# Reading an interface residue by residue: a minibinder on an anti-anti-sigma factor

Let us begin with the surface that has to be covered. It is a patch of mostly helical protein, greasy in the middle, with charged residues around it. It belongs to an anti-anti-sigma factor from Catenuloplanes, one of a family of bacterial proteins that help control transcription by binding anti-sigma factors. The binder is a 78-residue minibinder that lays two helices, helix 2 and helix 3, across that patch.

Everything said here about structure and binding was computed from predicted models and their interfaces; none of it was measured.

Target sequence: MEIEIRDRFDQHTIAGVADVLDGAQAIRPHRLVLDLAGCTTIDASAVDLLLATHRRVWHDGGRLILRRPSCRVHRLLALAHIADVIEVELAAEPAVAVSGRAGPDGETQ

Starting design: NRRSRRQRMIEAIRALIPWLSAKIEKDDGDDDGDDIRFLIQLLELILRKLREDDDDDDEYIVFLFEIILDAAISFIKQ

Here is the predicted structure of the unmutated complex.
């Protein structure tokens, strides 16, 4: 399931975005994709909503994925360490590199 | 104790915000100024959650605080 966020993702728009995300979560998608290609900015309320959405989707057995953030939005997401919690895809095709980094073991090295 | 940890986090955040605000004035409001403003917003969000919130988010809030503190320290070292 894909949802496009256009223009601002901040406290001025947060209520409308939250309503859309509530509707999407109600169907319990295996994969909820937020397309950020048209998103110009985020603020702390957007980070809060992203993290709340991640937890609810995860508890339902799904995954929240953020796709194609602009350079500015990606930098702000990195400052909040969102990529440590929520998957961020910079490419449109999710086919290739997934398996190489799936080993969280950190054992032998 | 956990309530004592929350209070120490609140005090640390309240001390950090003025320091980050002073950093904005020195950097003349370029892209770095926008990044620092965003960090301040995140710290204020954590403050609200620490003062009002129940126990459900406690581990998440501690995690976010530690990461944002590290980012702020790294930013200042520049």
């Amino acid at each position: 399931m894909e949802i496009e966020i256009r223009d601002r993702f901040d406290q001025h728009t947060i209520a409308g975005v939250a309503d859309v995300l509530d509707g999407a979560q109600a169907i319990r998608p295996h994969r909820l994709v937020l397309d950020l290609a048209g998103c110009t900015t985020i603020d702390a309320s957007a980070v809060d909503l992203l993290l709340a959405t991640h937890r609810r989707v995860w508890h339902d057995g799904g995954r929240l994925i953020l796709r194609r953030p602009s350079c500015r939005v990606h930098r702000l997401l990195a400052l909040a360490h969102i990529a440590d919690v929520i998957e961020v895809e910079l490419a449109a095709e999710p086919a290739v590199a997934v398996s190489g980094r799936a080993g969280p073991d950190g054992e032998t090295q | 104790n956990r309530r004592s940890r929350r209070q120490r986090m609140i005090e640390a955040i309240r001390a950090l915000i003025p320091w980050l605000s002073a950093k904005i004035e020195k950097d003349d409001g370029d892209d770095d100024g926008d990044d620092i403003r965003f960090l301040i917003q995140l710290l204020e969000l954590i403050l609200r959650k620490l003062r009002e919130d129940d126990d459900d988010d406690d581990e998440y809030i501690v995690f976010l605080f530690e990461i944002i503190l590290d980012a702020a320290i790294s930013f200042i070292k520049q």

On the target, the greasy part includes Ala44, Val47, Leu51, Leu76, Leu79, Ala80 and Val85. Around it sit Asp43, Asp48, Arg55, Arg72, Arg75 and His81. In the starting model, the binder's Phe38 and Leu42 on helix 2 covered much of the greasy area, while Asp34, Asp35, Lys49 and Asp57 formed salt bridges with target residues of opposite charge.

Each round changed one or two binder residues in the best design so far, which I will call the reference.

## Round 1: isoleucine 67 to tryptophan

The first mutation, on helix 3, took isoleucine 67 to tryptophan. Predicted binding was essentially unchanged, and the starting design remained the reference. Ile67 had rested against the target's His81, and Trp67 did the same. With one greasy side chain replacing another against the same neighbor, the extra size perhaps had little to add.

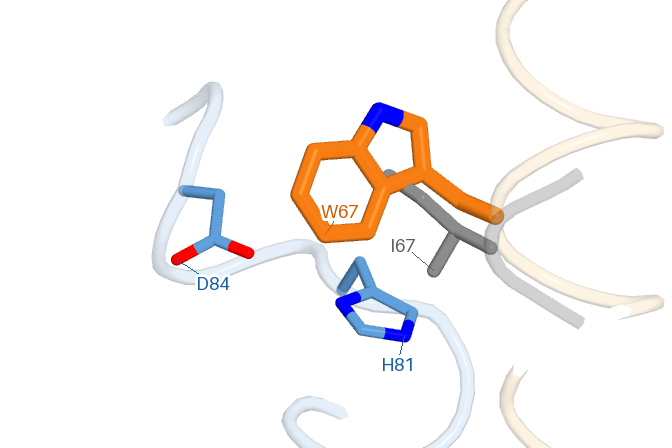
Isoleucine 67 to tryptophan, with the old side chain in gray, the new one in orange and the target's His81 and Asp84 in blue. The close-ups each come from a single predicted structure, whose polar contacts are dashed; the text counts only contacts that most of the models share.

## Round 2: phenylalanine 38 to asparagine, leucine 42 to isoleucine

Two helix 2 mutations came together: phenylalanine 38 to asparagine and leucine 42 to isoleucine. The pair was expected to be a far weaker binder, so the reference stood. Phe38 had touched Ile42, Asp43, Val47, Leu76 and Leu79 of the target, and Leu42 had covered Ala44, Val47 and Ala80. The model could not place the new version reliably, so its contacts cannot be read. Small, polar asparagine probably suited that greasy surface poorly, though the pair was not separated.

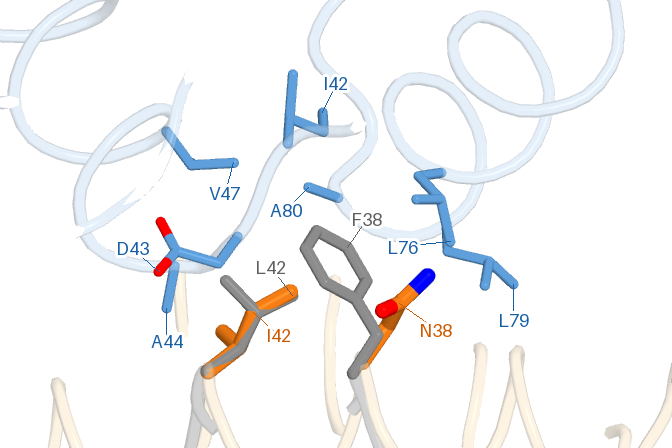
Phenylalanine 38 to asparagine and leucine 42 to isoleucine, laid onto the earlier pose, near target residues Ile42, Asp43, Ala44, Val47, Leu76, Leu79 and Ala80.

## Round 3: leucine 42 to methionine

Here leucine 42 alone became methionine. Predicted binding was improved, and Met42 was carried forward in a new reference. Locally the change looked like a small loss: Met42 kept Ala44 and Val47 but gave up Ala80. Elsewhere, the binder's Tyr60 gained hydrogen bonds to Asp48, to both its side chain and its backbone, and Leu39 reached Leu79. The benefit may have come through those neighbors, since the contacts at position 42 do not explain it.

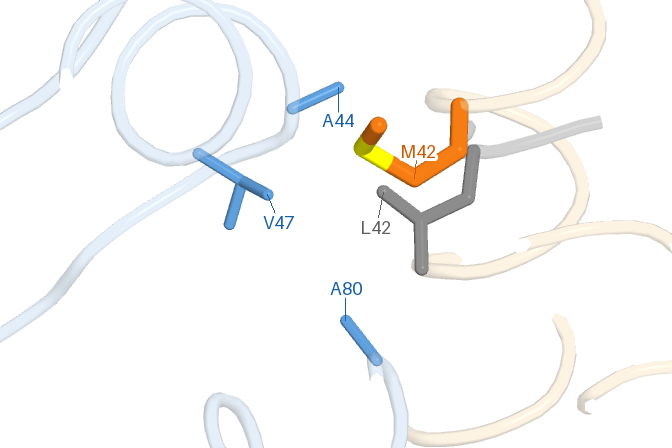
Leucine 42 to methionine, beside the target's Ala44, Val47 and Ala80.

## Round 4: leucine 64 to phenylalanine

On helix 3, leucine 64 became phenylalanine. This version was expected to be a weaker binder, and the reference kept Leu64. The old side chain had only grazed Asp48 and Leu51; the new ring sat more firmly against Val47 and Leu51. Yet the binder's Phe38 lost its contact with Leu79. Perhaps the larger ring gained ground locally at a neighbor's expense.

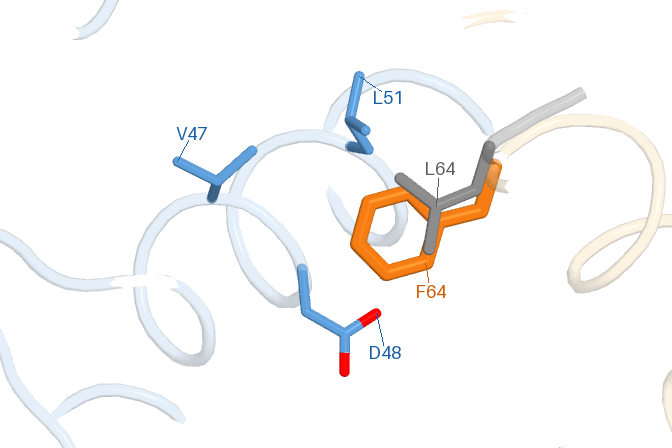
Leucine 64 to phenylalanine, beside the target's Val47, Asp48 and Leu51.

## Round 5: tyrosine 60 to glutamine

The next mutation was tyrosine 60 to glutamine, also on helix 3. Predicted binding was reduced, and Tyr60 stayed in the reference. Tyrosine had combined two hydrogen bonds to Asp48 with contacts to Leu51, Ala52 and Arg55. Glutamine kept only Arg55, adding a hydrogen bond there. It can hydrogen bond but has no aromatic ring, which may be why it could not do both jobs.

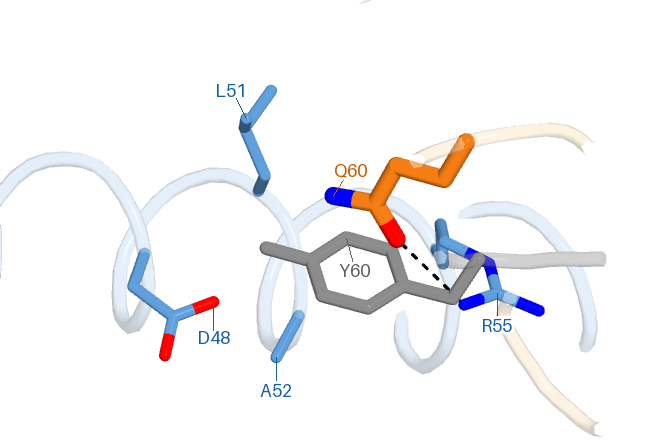
Tyrosine 60 to glutamine, beside the target's Asp48, Leu51, Ala52 and Arg55.

## Round 6: lysine 49 to arginine, aspartate 70 to glutamate

Both mutations in this round preserved charge: lysine 49 to arginine on helix 2, and aspartate 70 to glutamate on helix 3. Together they were expected to make a weaker binder, and neither was kept. Arg49 held the salt bridge with Asp48, as lysine had. Asp70 had hydrogen bonded to His81, whereas the longer Glu70 made no steady contact. That lost bond is a plausible cause, but the two mutations were not tested apart.

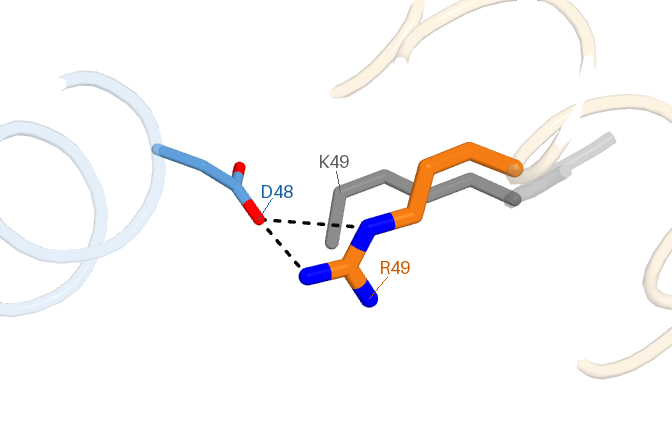
Lysine 49 to arginine, beside the target's Asp48.

## Round 7: glutamine 41 to methionine, phenylalanine 63 to isoleucine

Glutamine 41 became methionine while phenylalanine 63 became isoleucine. Predicted binding was greatly reduced, and the reference did not move. Gln41 had made only light contact with Asp43 and Ala44; Met41 settled against Asp43. Phe63 had covered Leu51 and Val85, and Ile63 held neither steadily. Tyr60 also lost both hydrogen bonds to Asp48. The smaller side chain at 63 may have left greasy surface uncovered, but the blame cannot be divided.

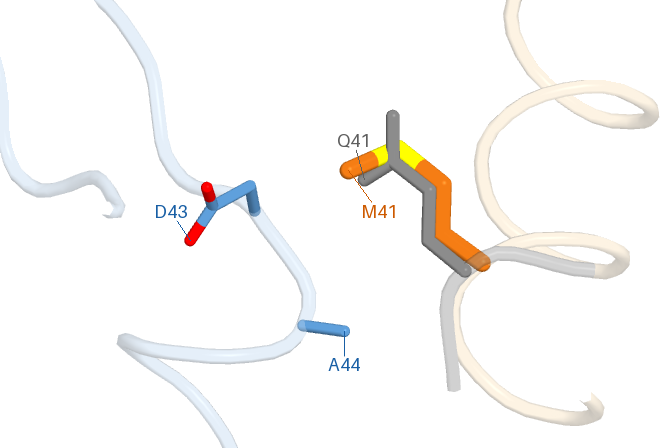
Glutamine 41 to methionine, beside the target's Asp43 and Ala44.

## Round 8: glutamine 41 to asparagine, lysine 49 to glutamine

Position 41 changed again, to asparagine, along with lysine 49 to glutamine. This pair was expected to be a far weaker binder, and the reference held. Before the change, Gln41 lay lightly near Asp43 and Ala44, while Lys49 had its salt bridge with Asp48. The new model was too uncertain to show what replaced them. Uncharged glutamine cannot form a salt bridge, which may have contributed.

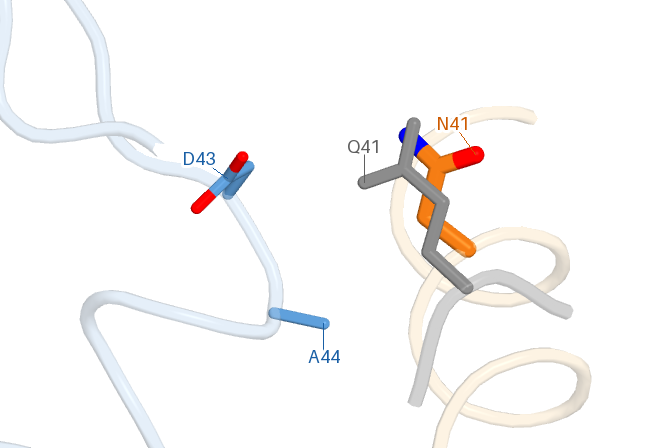
Glutamine 41 to asparagine, beside the target's Asp43 and Ala44.

## Round 9: aspartate 70 to glycine

This time aspartate 70 changed alone, to glycine. Predicted binding was reduced, so Asp70 stayed. Its hydrogen bond to His81 disappeared, as expected for a residue with no side chain to offer one. Phe38 also lost touch with Leu79, while Ile68 gained a contact with Ala80.

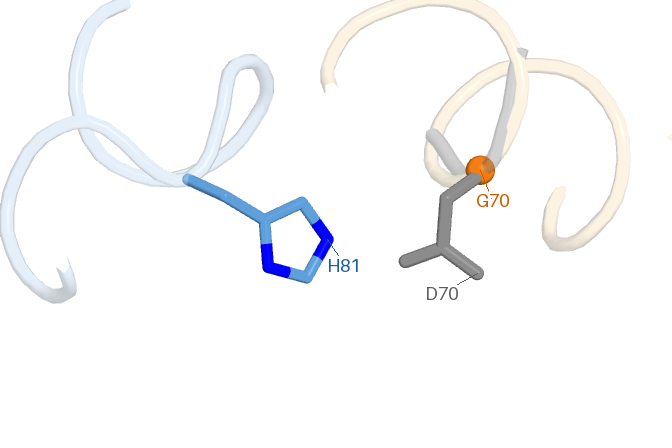
Aspartate 70 to glycine, beside the target's His81.

## Round 10: aspartate 34 to glutamine, phenylalanine 38 to tyrosine

Back on helix 2, aspartate 34 became glutamine and phenylalanine 38 became tyrosine. The result was expected to be a far weaker binder, and the reference was unchanged. In it, Asp34 sat loosely near Arg72, and Phe38 covered Asp43, Val47, Leu76 and Leu79. No trustworthy placement emerged for the new pair. Tyrosine's added hydroxyl may have been unwelcome on this greasy patch, but losing the charge at 34 could also have mattered.

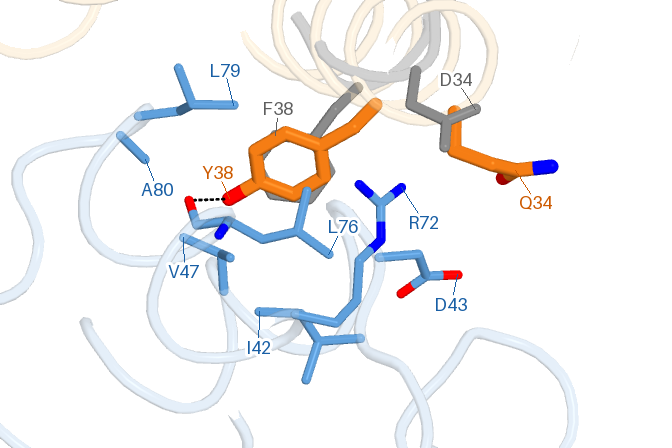
Phenylalanine 38 to tyrosine and aspartate 34 to glutamine, near target residues Ile42, Asp43, Val47, Arg72, Leu76, Leu79 and Ala80.

## Round 11: phenylalanine 38 to aspartate

Phenylalanine 38 to aspartate was a single mutation. Predicted binding fell by a wide margin, and Phe38 remained. Again the model gave no dependable position for the binder. A negative charge was probably a poor substitute for a greasy ring facing Val47, Leu76 and Leu79, with the target's own negative Asp43 close by.

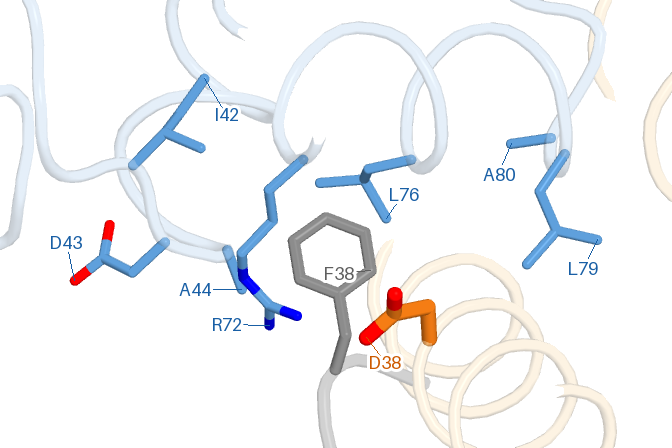
Phenylalanine 38 to aspartate, near target residues Ile42, Asp43, Ala44, Arg72, Leu76, Leu79 and Ala80.

## Round 12: phenylalanine 38 to tryptophan, leucine 64 to phenylalanine

Phenylalanine 38 became tryptophan, and leucine 64 became phenylalanine. The pair was expected to be a far stronger binder, and both mutations entered the new reference. Trp38 kept the contacts of Phe38, added Ile42, and hydrogen bonded to the backbone of Leu76. Phe64 touched Val47, Asp48 and Leu51. Round 4 had carried Phe64 with Phe38 and fared worse, so tryptophan was favorable at least with Phe64 present, probably because it offers both a large ring and a polar group.

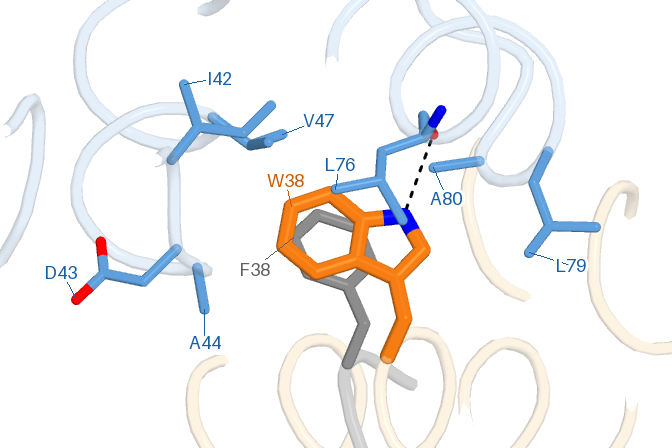
Phenylalanine 38 to tryptophan, near target residues Ile42, Asp43, Ala44, Val47, Leu76, Leu79 and Ala80.

## Round 13: tryptophan 38 to phenylalanine, isoleucine 67 to asparagine

Tryptophan 38 returned to phenylalanine, with isoleucine 67 to asparagine alongside. Predicted binding was sharply reduced, and the reference stayed put. Phe38 kept the greasy contacts and added Ala80, but lost the hydrogen bond to Leu76. Ile67 had by now been touching Leu51, His81 and Val85; Asn67 kept only His81. Polar asparagine was likely a poor match for Leu51 and Val85, though both mutations may have counted.

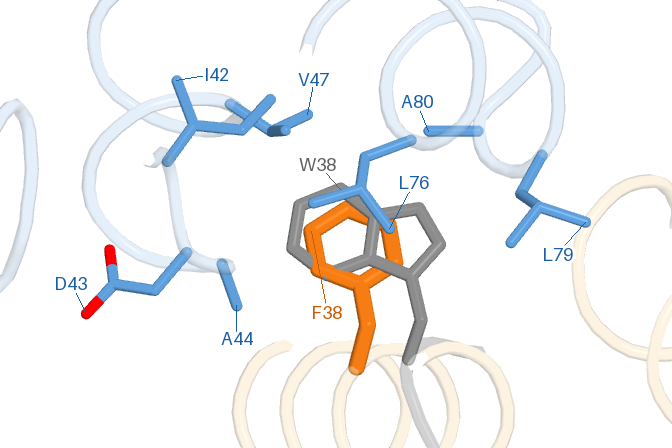
Tryptophan 38 to phenylalanine, near target residues Ile42, Asp43, Ala44, Val47, Leu76, Leu79 and Ala80.

## Round 14: tryptophan 38 to phenylalanine, tyrosine 60 to glutamine

The same change at 38 was now joined by tyrosine 60 to glutamine. This was expected to be a much weaker binder, and neither mutation was adopted. Phe38 lost Leu79 as well as the hydrogen bond to Leu76. Gln60 touched only Arg55, with both bonds to Asp48 gone. The combined loss of aromatic surface and hydrogen bonds fits the outcome, without showing which mutation cost more.

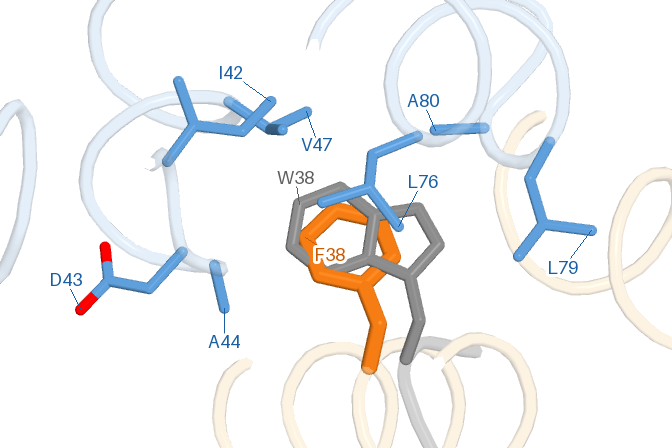
Tryptophan 38 to phenylalanine, near target residues Ile42, Asp43, Ala44, Val47, Leu76, Leu79 and Ala80.

## Round 15: isoleucine 67 to asparagine

Isoleucine 67 to asparagine was then made alone. Predicted binding was again far lower, so Ile67 stayed. Contacts with Leu51 and Val85 vanished, leaving His81, and the whole binder shifted. Glu59 lost its salt bridge with Arg55, and Tyr60 its bond to the backbone of Asp48. Swapping a greasy side chain for a polar one probably weakened this end of helix 3.

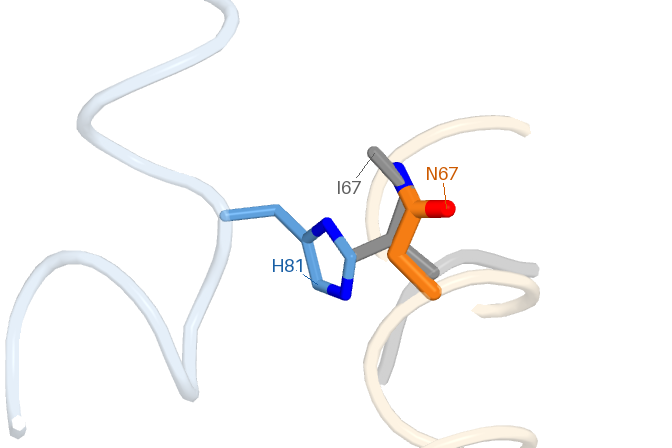
Isoleucine 67 to asparagine, with the old binder laid onto the new pose, beside the target's His81.

## Round 16: leucine 39 to arginine

On helix 2, leucine 39 became arginine. The new version was expected to be a far weaker binder, and the reference kept its leucine. Leu39 had rested against Leu79, which Arg39 scarcely met. Tyr60 lost both bonds to Asp48, and Glu59 its salt bridge with Arg55. A charged side chain was likely a poor partner for Leu79.

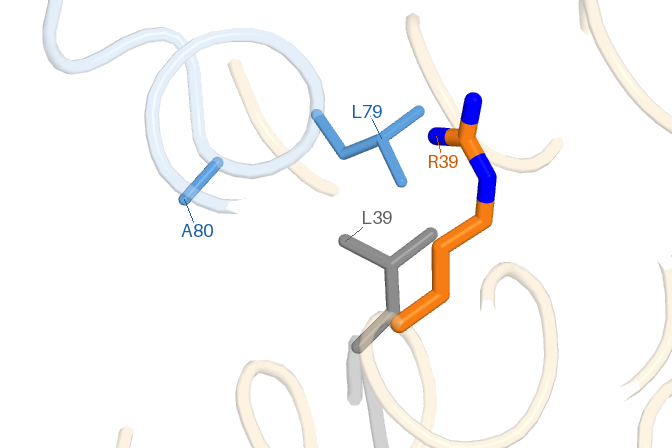
Leucine 39 to arginine, beside the target's Leu79 and Ala80.

## Round 17: tyrosine 60 to glutamine, isoleucine 67 to asparagine

Two helix 3 mutations seen earlier were now combined: tyrosine 60 to glutamine and isoleucine 67 to asparagine. Predicted binding dropped heavily, and the reference survived. Gln60 made only faint contact with Leu51 and Arg55, and Asn67 kept His81 alone. Trp38 exchanged its bond to the backbone of Leu76 for one to Ile42. Two polar replacements probably left too little greasy contact on helix 3.

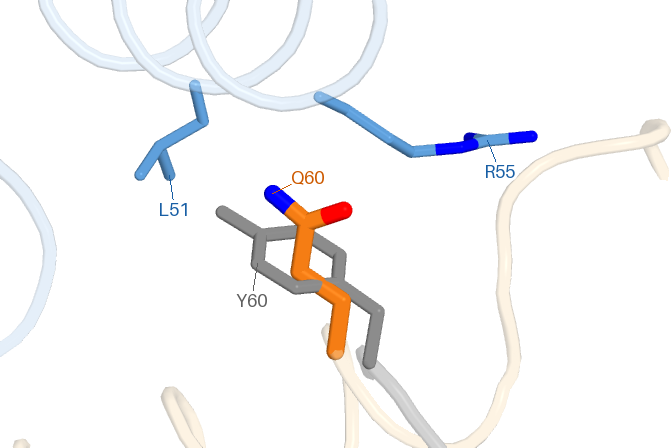
Tyrosine 60 to glutamine, with the old binder laid onto the new pose, beside the target's Leu51 and Arg55.

## Round 18: aspartate 31 to arginine, tryptophan 38 to histidine

Aspartate 31 became arginine, and tryptophan 38 became histidine. The pair was expected to be a far weaker binder, and Trp38 remained in the reference. Asp31 had lain only loosely near Arg75, while Trp38 had its full set of contacts. The new arrangement could not be modelled with confidence. Histidine's smaller, more polar ring may have covered the greasy patch poorly, but the positive charge placed near Arg75 is also suspect.

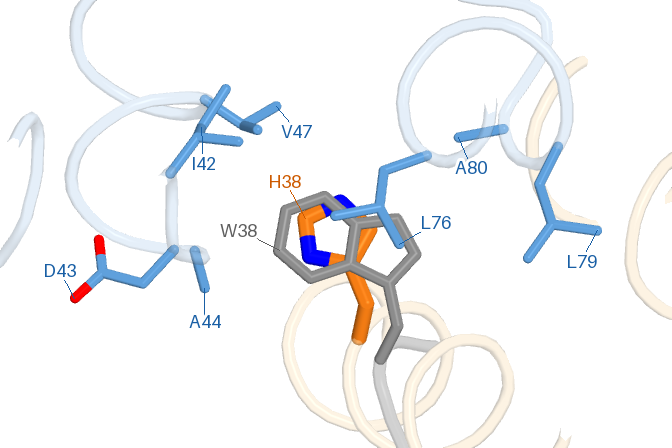
Tryptophan 38 to histidine, near target residues Ile42, Asp43, Ala44, Val47, Leu76, Leu79 and Ala80.

## Round 19: leucine 45 to histidine, glutamate 59 to alanine

Leucine 45 on helix 2 became histidine, and glutamate 59 on helix 3 became alanine. Predicted binding was about the same, so the reference was retained. His45 kept Ala44 and Asp48, added Ser45, and hydrogen bonded to Asp48. Ala59 lost the salt bridge with Arg55. A gained polar contact may have offset a lost one, though the pair cannot tell us each share.

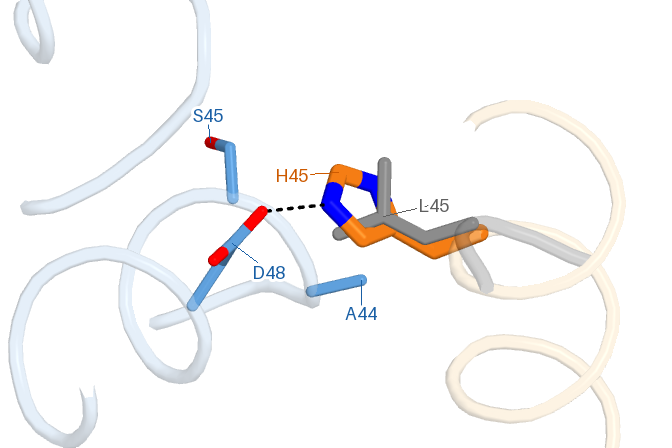
Leucine 45 to histidine, beside the target's Ala44, Ser45 and Asp48.

## The final design and what this target wants

The best design overall was the reference from round 12, carrying Trp38, Met42 and Phe64. It was expected to be a far stronger binder than the start.

Final design: NRRSRRQRMIEAIRALIPWLSAKIEKDDGDDDGDDIRWLIQMLELILRKLREDDDDDDEYIVFFFEIILDAAISFIKQ

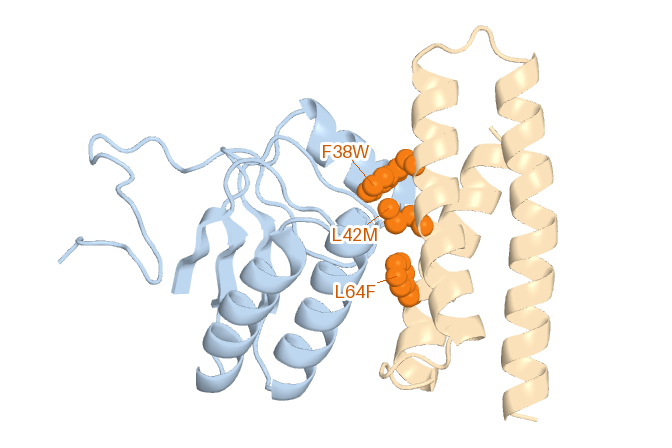
The whole final complex, with the target in pale blue, the binder in pale orange and the side chains that differ from the start as orange spheres.

The predictions favor a large aromatic side chain at binder position 38, facing Val47, Leu76 and Leu79. Tryptophan did best there, with Phe64 alongside; aspartate failed on its own, and asparagine, tyrosine and histidine failed in company. Beside it, leucine at 39 was much preferred to arginine, and methionine at 42 to leucine.

On helix 3, the predictions favor tyrosine at 60, which combines ring contacts with hydrogen bonds to Asp48, and a greasy residue at 67, near Leu51, His81 and Val85. Phenylalanine at 64 was favored only with Trp38 present. Phenylalanine at 63 looks worth keeping, though its replacement was tested only in a pair.

Around the edge, aspartate at 70 suits His81. A positive charge at 49 appears sensible opposite Asp48, but that rests on paired mutations. Positions 45 and 59 tolerated a joint change. Above all, the predictions advise against putting polar or charged side chains where the binder meets the greasy center, unless, like Trp38 and Tyr60, they bring a broad ring as well.